The target is a bacterial protein containing a DUF2023 domain, and the binder is a 64-residue minibinder built around two helices.

Target sequence: MEVFVHHIYEYEKGIRNLVLHTTSDENMHLIIGKLNNRGIAYKIYEIGRGRINVFFGSPECVEVIERIGKRNLVDYTPEEDFMLGIMLGYDRRRQCERYLNLKNSFSKTA

Starting binder: DDEFDRLMARYEELKKKFMELFEKIVSGEGSEEELEKLEAELMEVFIELISVNKQLREYIARNQ

In silico complex, binder last:
């Protein structure tokens, strides 16, 4: 929960526009309560073995996550993975390299 | 009238547009304002791309 509270702080300070927090589903009610009390948009996916992925941040970013509509990140296309990395505030150069690597892997199986 | 073929063609076209915009952004040529415009265009292409992907998945589910 301490890491989650720090992520909220980063979002409210404008350091992040979208946060992905992975935790035990035991924390779901507490997480939902904190986000609702602060008026922060979110989407939660159950990813198995008692784990959840909590996406929270600007309504626009959360809407993009909902439009992708995939429970597991492993099922993201290279384009979806790239855009996620950008929304999460990861280094642009690193995300470009990652995208090119993913496209090469897909091309080799064609 | 072949919905699947039209959706696939549009999907491939959008992937090509995405890559073209990606290459312009990665080249780094242009002002910060021009890069912001390119990033906005990339987002628009991306939104259409995930919409077409959803339509393809729905088509396959209907015609399994």
């Amino acid at each position: 929960m301490e890491v989650f509270v720090h992520h909220i702080y980063e979002y409210e300070k404008g350091i992040r526009n979208l946060v992905l927090h992975t935790t035990s589903d035991e924390n779901m009610h507490l997480i939902i309560g904190k986000l609702n009390n602060r008026g922060i948009a979110y989407k939660i996916y159950e990813i198995g073995r008692g784990r959840i992925n909590v996406f929270f941040g600007s309504p626009e970013c959360v809407e993009v996550i909902e439009r992708i509509g995939k429970r597991n990140l492993v099922d993201y296309t290279p384009e979806e993975d790239f855009m996620l990395g950008i929304m999460l505030g990861y280094d642009r150069r690193r995300q470009c390299e990652r995208y090119l690597n993913l496209k090469n892997s897909f091309s080799k199986t064609a | 009238d072949d919905e699947f073929d039209r959706l696939m063609a549009r999907y491939e076209e959008l992937k090509k547009k995405f890559m073209e915009l990606f290459e312009k952004i990665v080249s780094g040529e242009g002002s910060e304002e021009e890069l912001e415009k390119l990033e906005a265009e990339l987002m628009e292409v991306f939104i259409e791309l995930i919409s077409v992907n959803k339509q393809l998945r729905e088509y396959i589910a209907r015609n399994q």

The site is a helical surface of the target. It offers the largely nonpolar V64, I68, F82, M83, I86, M87, C96, Y99 and L100, along with acidic E79 and E80 and basic R67, R92 and K103. All structures and outcomes here are computed rather than measured, with each effect judged from how a predicted interface is rated. Every mutant is built on, and compared with, the best design so far.

The first mutant carries F22Y, in the binder's first helix, and its predicted affinity is lower. Tyrosine adds a hydroxyl to the ring, but neither this mutant nor the starting design docks reliably, so no contacts can explain the difference. Phenylalanine stays.

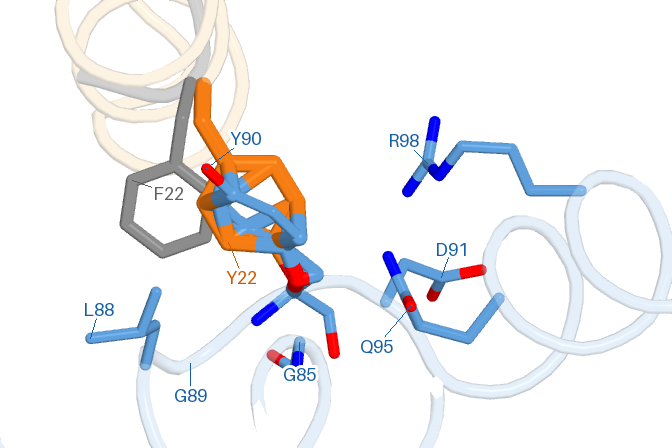
F22Y near target Y90, D91 and Q95, with the old binder laid onto the new pose; the old side chain is gray, the new one orange and the target's residues blue. Each close-up shows one of several predicted models, with close polar atoms joined by dashes; some don't hold up in repeat predictions, and the text doesn't count them.

With M19E, also in the first helix, predicted affinity is higher. The binder now takes a defined position, with E19 forming a salt bridge to target K103. A charge partner that methionine could not supply may help set the helix in place. E19 is carried forward.

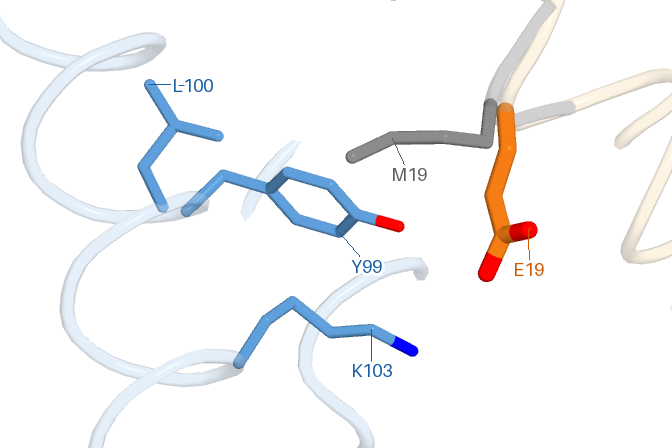
M19E beside target Y99, L100 and K103.

Combining F22Y with L35M makes predicted affinity far lower. Binder F22 had rested against target F82, C96, Y99 and L100, and L35, in the second helix, against target R92. The mutant has no dependable placement, and either mutation could be responsible. Both are dropped.

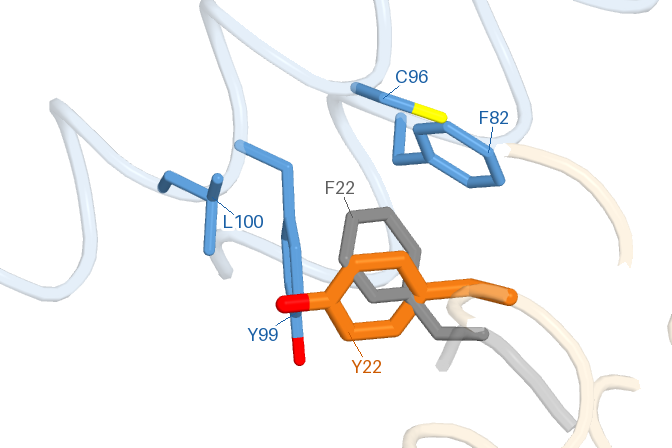
F22Y among target F82, C96, Y99 and L100.

I50L and N53S, both in the second helix, give higher predicted affinity. Binder residue 50 lies against target R67 and I68 before and after, while residue 53 has no lasting contact in either form. Leucine branches farther from the backbone than isoleucine and generally suits a helix better, but the contacts do not explain the gain. Both mutations are kept.

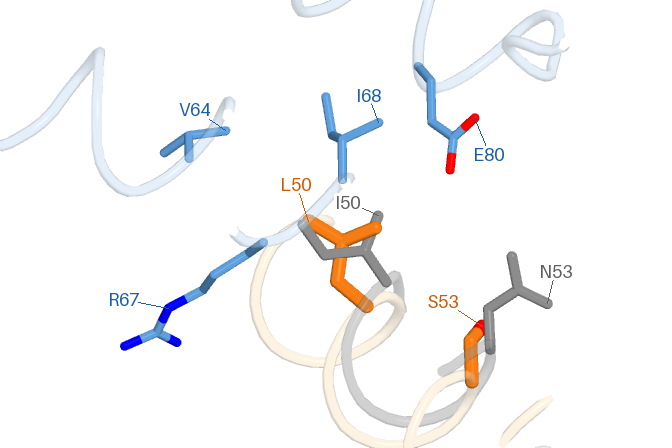
I50L and N53S, shown with target V64, R67, I68 and E80.

F22Y is tried alone on this background, and predicted affinity is far lower. The packing of binder F22 against target F82, C96, Y99 and L100 gives way to uncertain docking. This time the mutation is isolated: the mostly nonpolar patch probably has no room or partner for the hydroxyl. F22 remains.

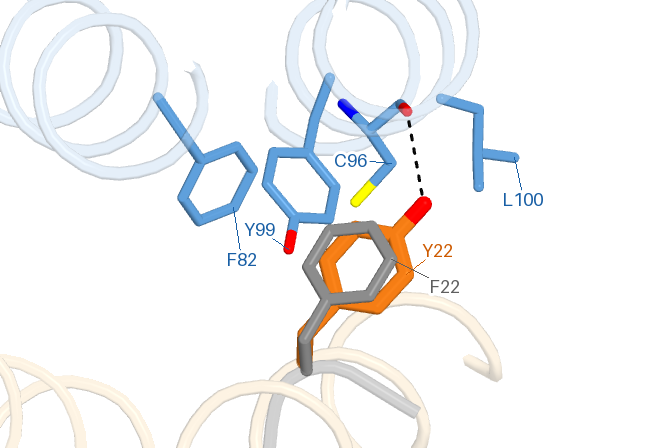
F22Y facing target F82, C96, Y99 and L100.

Predicted affinity is lower for E32Q, near the start of the second helix. Binder E32 forms a salt bridge with target R92, whereas glutamine, similar in shape but neutral, only grazes it. The bridge from binder E19 to target K103, which comes and goes between models, reappears without making up the loss. E32 is retained.

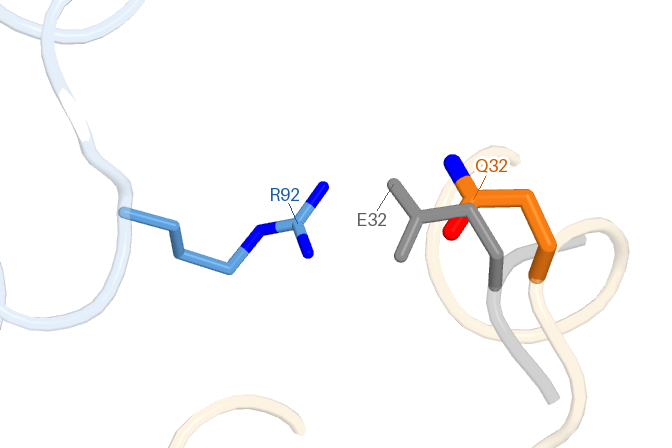
E32Q next to target R92.

E32I, at the same position, leaves predicted affinity far lower. Isoleucine offers target R92 neither charge nor hydrogen bonds, and the binder no longer docks with any certainty. Together with the glutamine result, this suggests that the negative charge matters, and glutamate again stays.

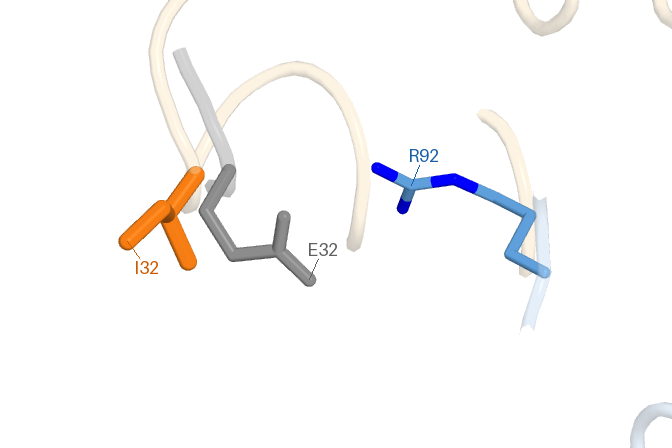
E32I with target R92.

For F46A with I47M, in the second helix, predicted affinity is far lower. Binder F46 had spread across target V64, I68, E79, E80 and M83, with I47 against V64. Alanine removes the ring and methionine adds a flexible chain beside it. No reliable complex remains to show which matters, and the pair is discarded.

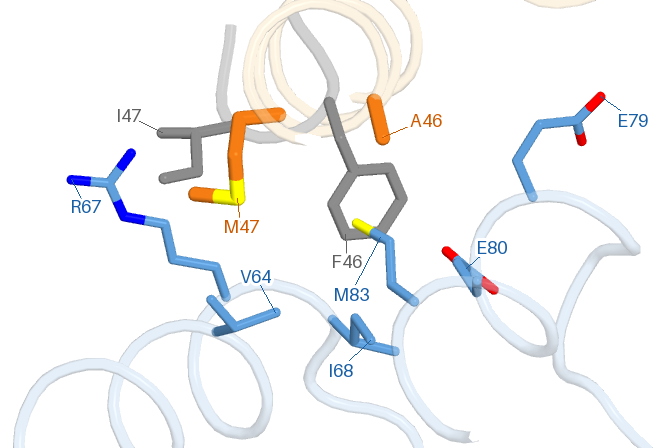
F46A and I47M near target V64, R67, I68, E79, E80 and M83.

Pairing F46Q with L50S yields far lower predicted affinity. Polar side chains replace both the binder's ring and the leucine that lay on target R67 and I68, and the docking becomes uncertain. Facing nonpolar surface with two polar groups may be costly, though their effects cannot be separated. Neither is kept.

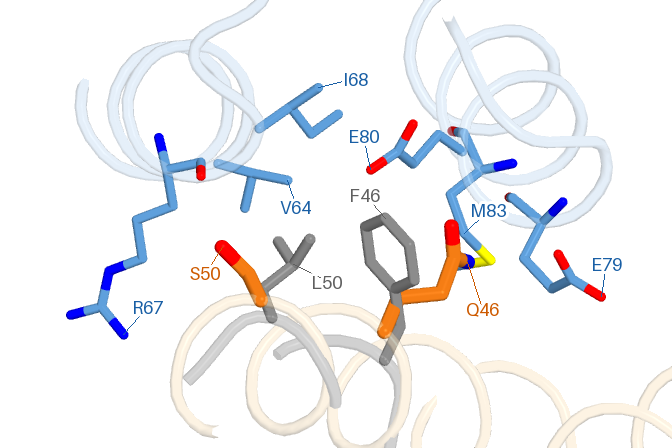
F46Q and L50S by target V64, R67, I68 and M83, with the mutant laid onto the earlier design's pose.

With F46G alone, predicted affinity is higher. Glycine gives up the ring's broad contact and only brushes target M83. Elsewhere, binder K15 meets target E79, binder M43 reaches target I86 and the E19 bridge to target K103 returns, while binder L42 leaves target M83. Removing the ring may let the helices settle differently. Alanine and glutamine did not share this benefit, but each came with a second mutation, so no simple rule about size follows. G46 is carried forward.

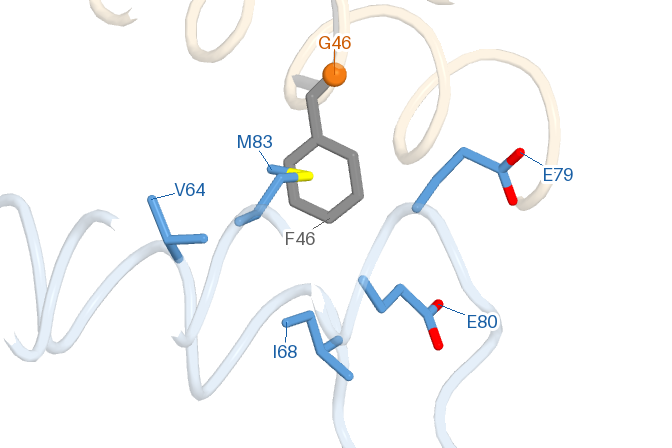
F46G opposite target V64, I68, E79, E80 and M83.

I47M with L49M gives higher predicted affinity. Binder residue 47 extends its contact from target V64 to R67 and M83 as well, and residue 49 goes from skimming target E79 to resting on it, while binder K15 loses E79. Methionine's long, flexible chain may use space the ring has vacated. I47M fared differently alongside F46A, so context seems to matter. Both methionines are kept, with the credit undivided.

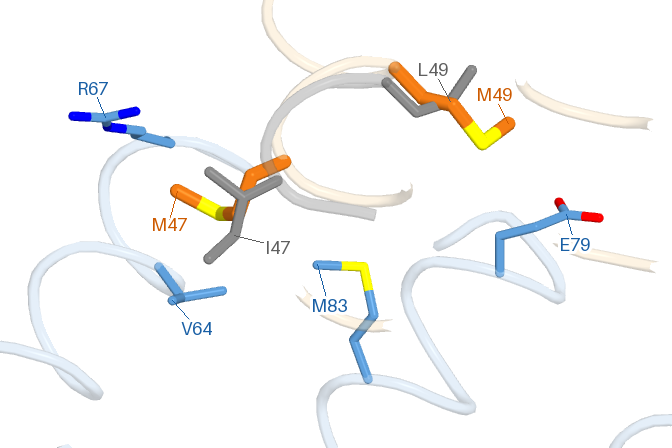
I47M and L49M, shown with target V64, R67, E79 and M83.

Predicted affinity is higher when E12K and V26A are made together in the first helix. Binder residue 12 has no persistent target contact with either charge, and residue 26 touches target C96 as valine or alanine. Alanine favors helices and may fit more easily, but the unchanged contacts leave the cause open. Both are carried forward.

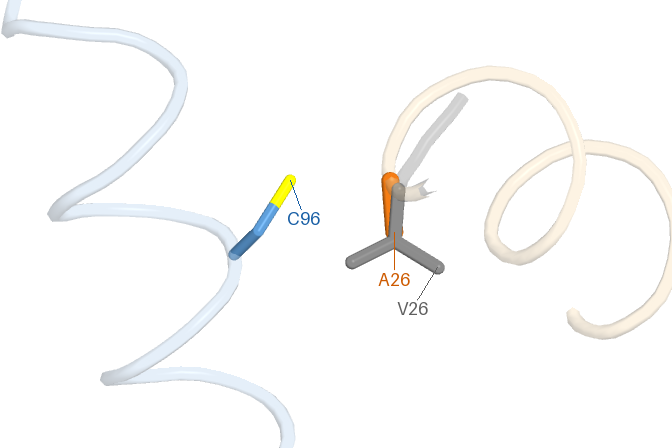
V26A against target C96.

F18M with M43I, one in each helix, results in far lower predicted affinity. Binder F18 had covered target E79, F82, M83 and Y99, and M43 had reached target V64, M83, I86 and M87. The replacements are nonpolar too, yet the binder loses its defined position. Shape probably counts at one or both places, and both original residues stay.

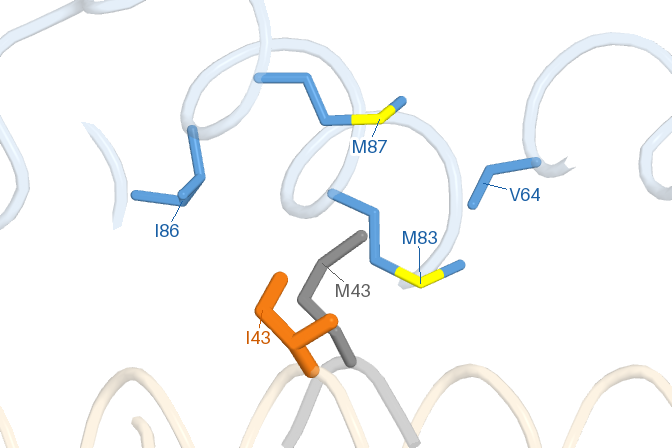
M43I among target V64, M83, I86 and M87.

Under F22D and M43L, predicted affinity is far lower. Aspartate puts a charge where the binder's ring met target F82, C96, Y99 and L100, and leucine shortens the reach toward target V64, M83, I86 and M87. The docking is unreliable. Burying a charge is a plausible cause, but leucine may contribute, and both are dropped.

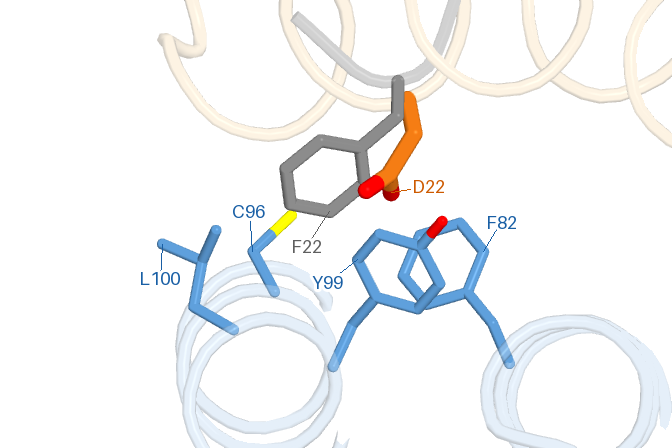
F22D near target F82, C96, Y99 and L100, with the mutant laid onto the earlier design's pose.

A26I leads to lower predicted affinity. Isoleucine keeps the binder's contact with target C96 and adds L100, so touching more residues is not necessarily a gain. As with the earlier valine, a bulkier branched side chain may crowd this spot or suit the helix less well. A26 remains.

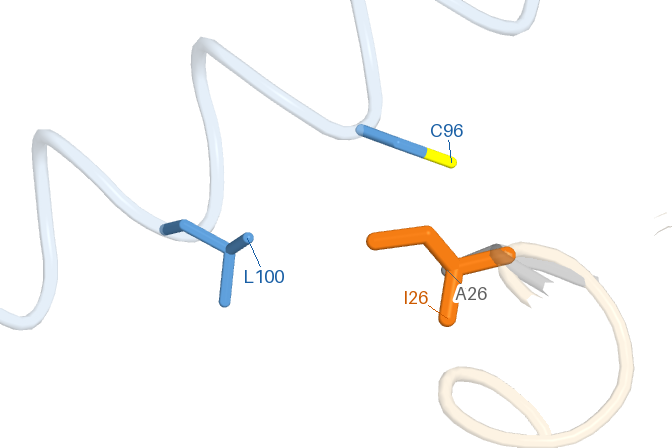
A26I beside target C96 and L100.

With L35I and L50I, predicted affinity is essentially unchanged. Binder residue 35 still rests on target R92, and residue 50 adds target M83 to its contacts with R67, I68 and E80. Both positions seem to tolerate either isomer, unless opposing effects cancel. The best design so far keeps its leucines.

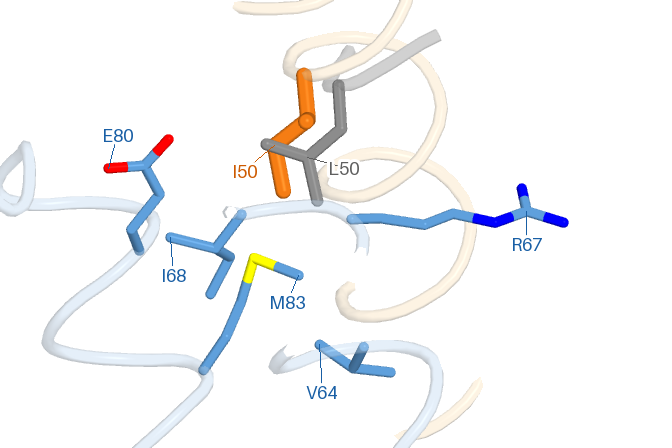
L50I with target V64, R67, I68, E80 and M83.

E19Q together with F22W gives lower predicted affinity. Glutamine trades the binder's salt bridge to target K103 for a hydrogen bond to target Y99, and also removes a like charge near target E79. Tryptophan meets the same target residues as phenylalanine: F82, C96, Y99 and L100. The lost bridge or the larger ring could be responsible, and neither mutation is kept.

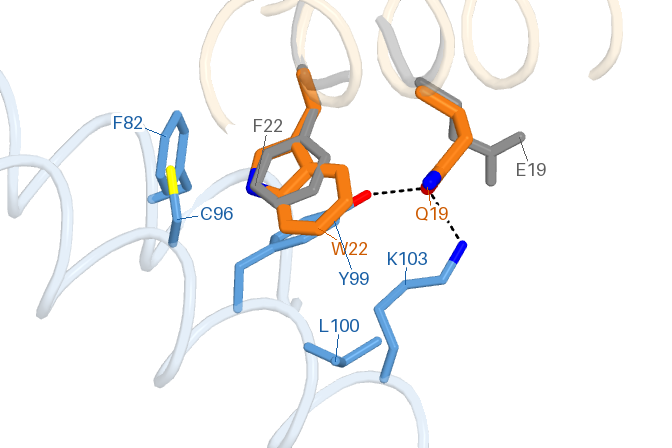
E19Q and F22W near target F82, C96, Y99, L100 and K103.

The overall best design carries E12K, M19E, V26A, F46G, I47M, L49M, I50L and N53S. Its predicted affinity is far higher than that of the start, and its interface is modelled with confidence.

Final binder: DDEFDRLMARYKELKKKFEELFEKIASGEGSEEELEKLEAELMEVGMEMLSVSKQLREYIARNQ

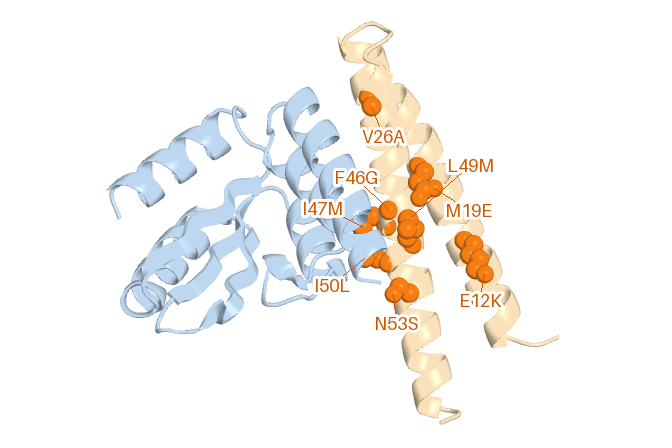
The whole final complex, with the target pale blue, the binder pale orange and the side chains that differ from the start as orange spheres.

Against this target, the predictions favor a nonpolar center flanked by acidic residues. In the binder's first helix, F18 covers target F82, M83 and Y99, F22 fits the patch of target F82, C96, Y99 and L100, and a small alanine at 26 suits target C96. In the second, M43, M47 and leucine or isoleucine at 50 line the surface formed by target V64, R67, I68, M83, I86 and M87, with glycine preferred to phenylalanine at 46. At the edges, binder E19 pairs with target K103 and binder E32 with target R92, which also meets the binder's E39, I25 and L35.

The predictions most clearly disfavor tyrosine at binder position 22, loss of the charge at 32 and isoleucine at 26. Replacing F18 or M43, putting aspartate or tryptophan at 22, and making 46 and 50 polar also look risky, although those mutations were tested only in pairs.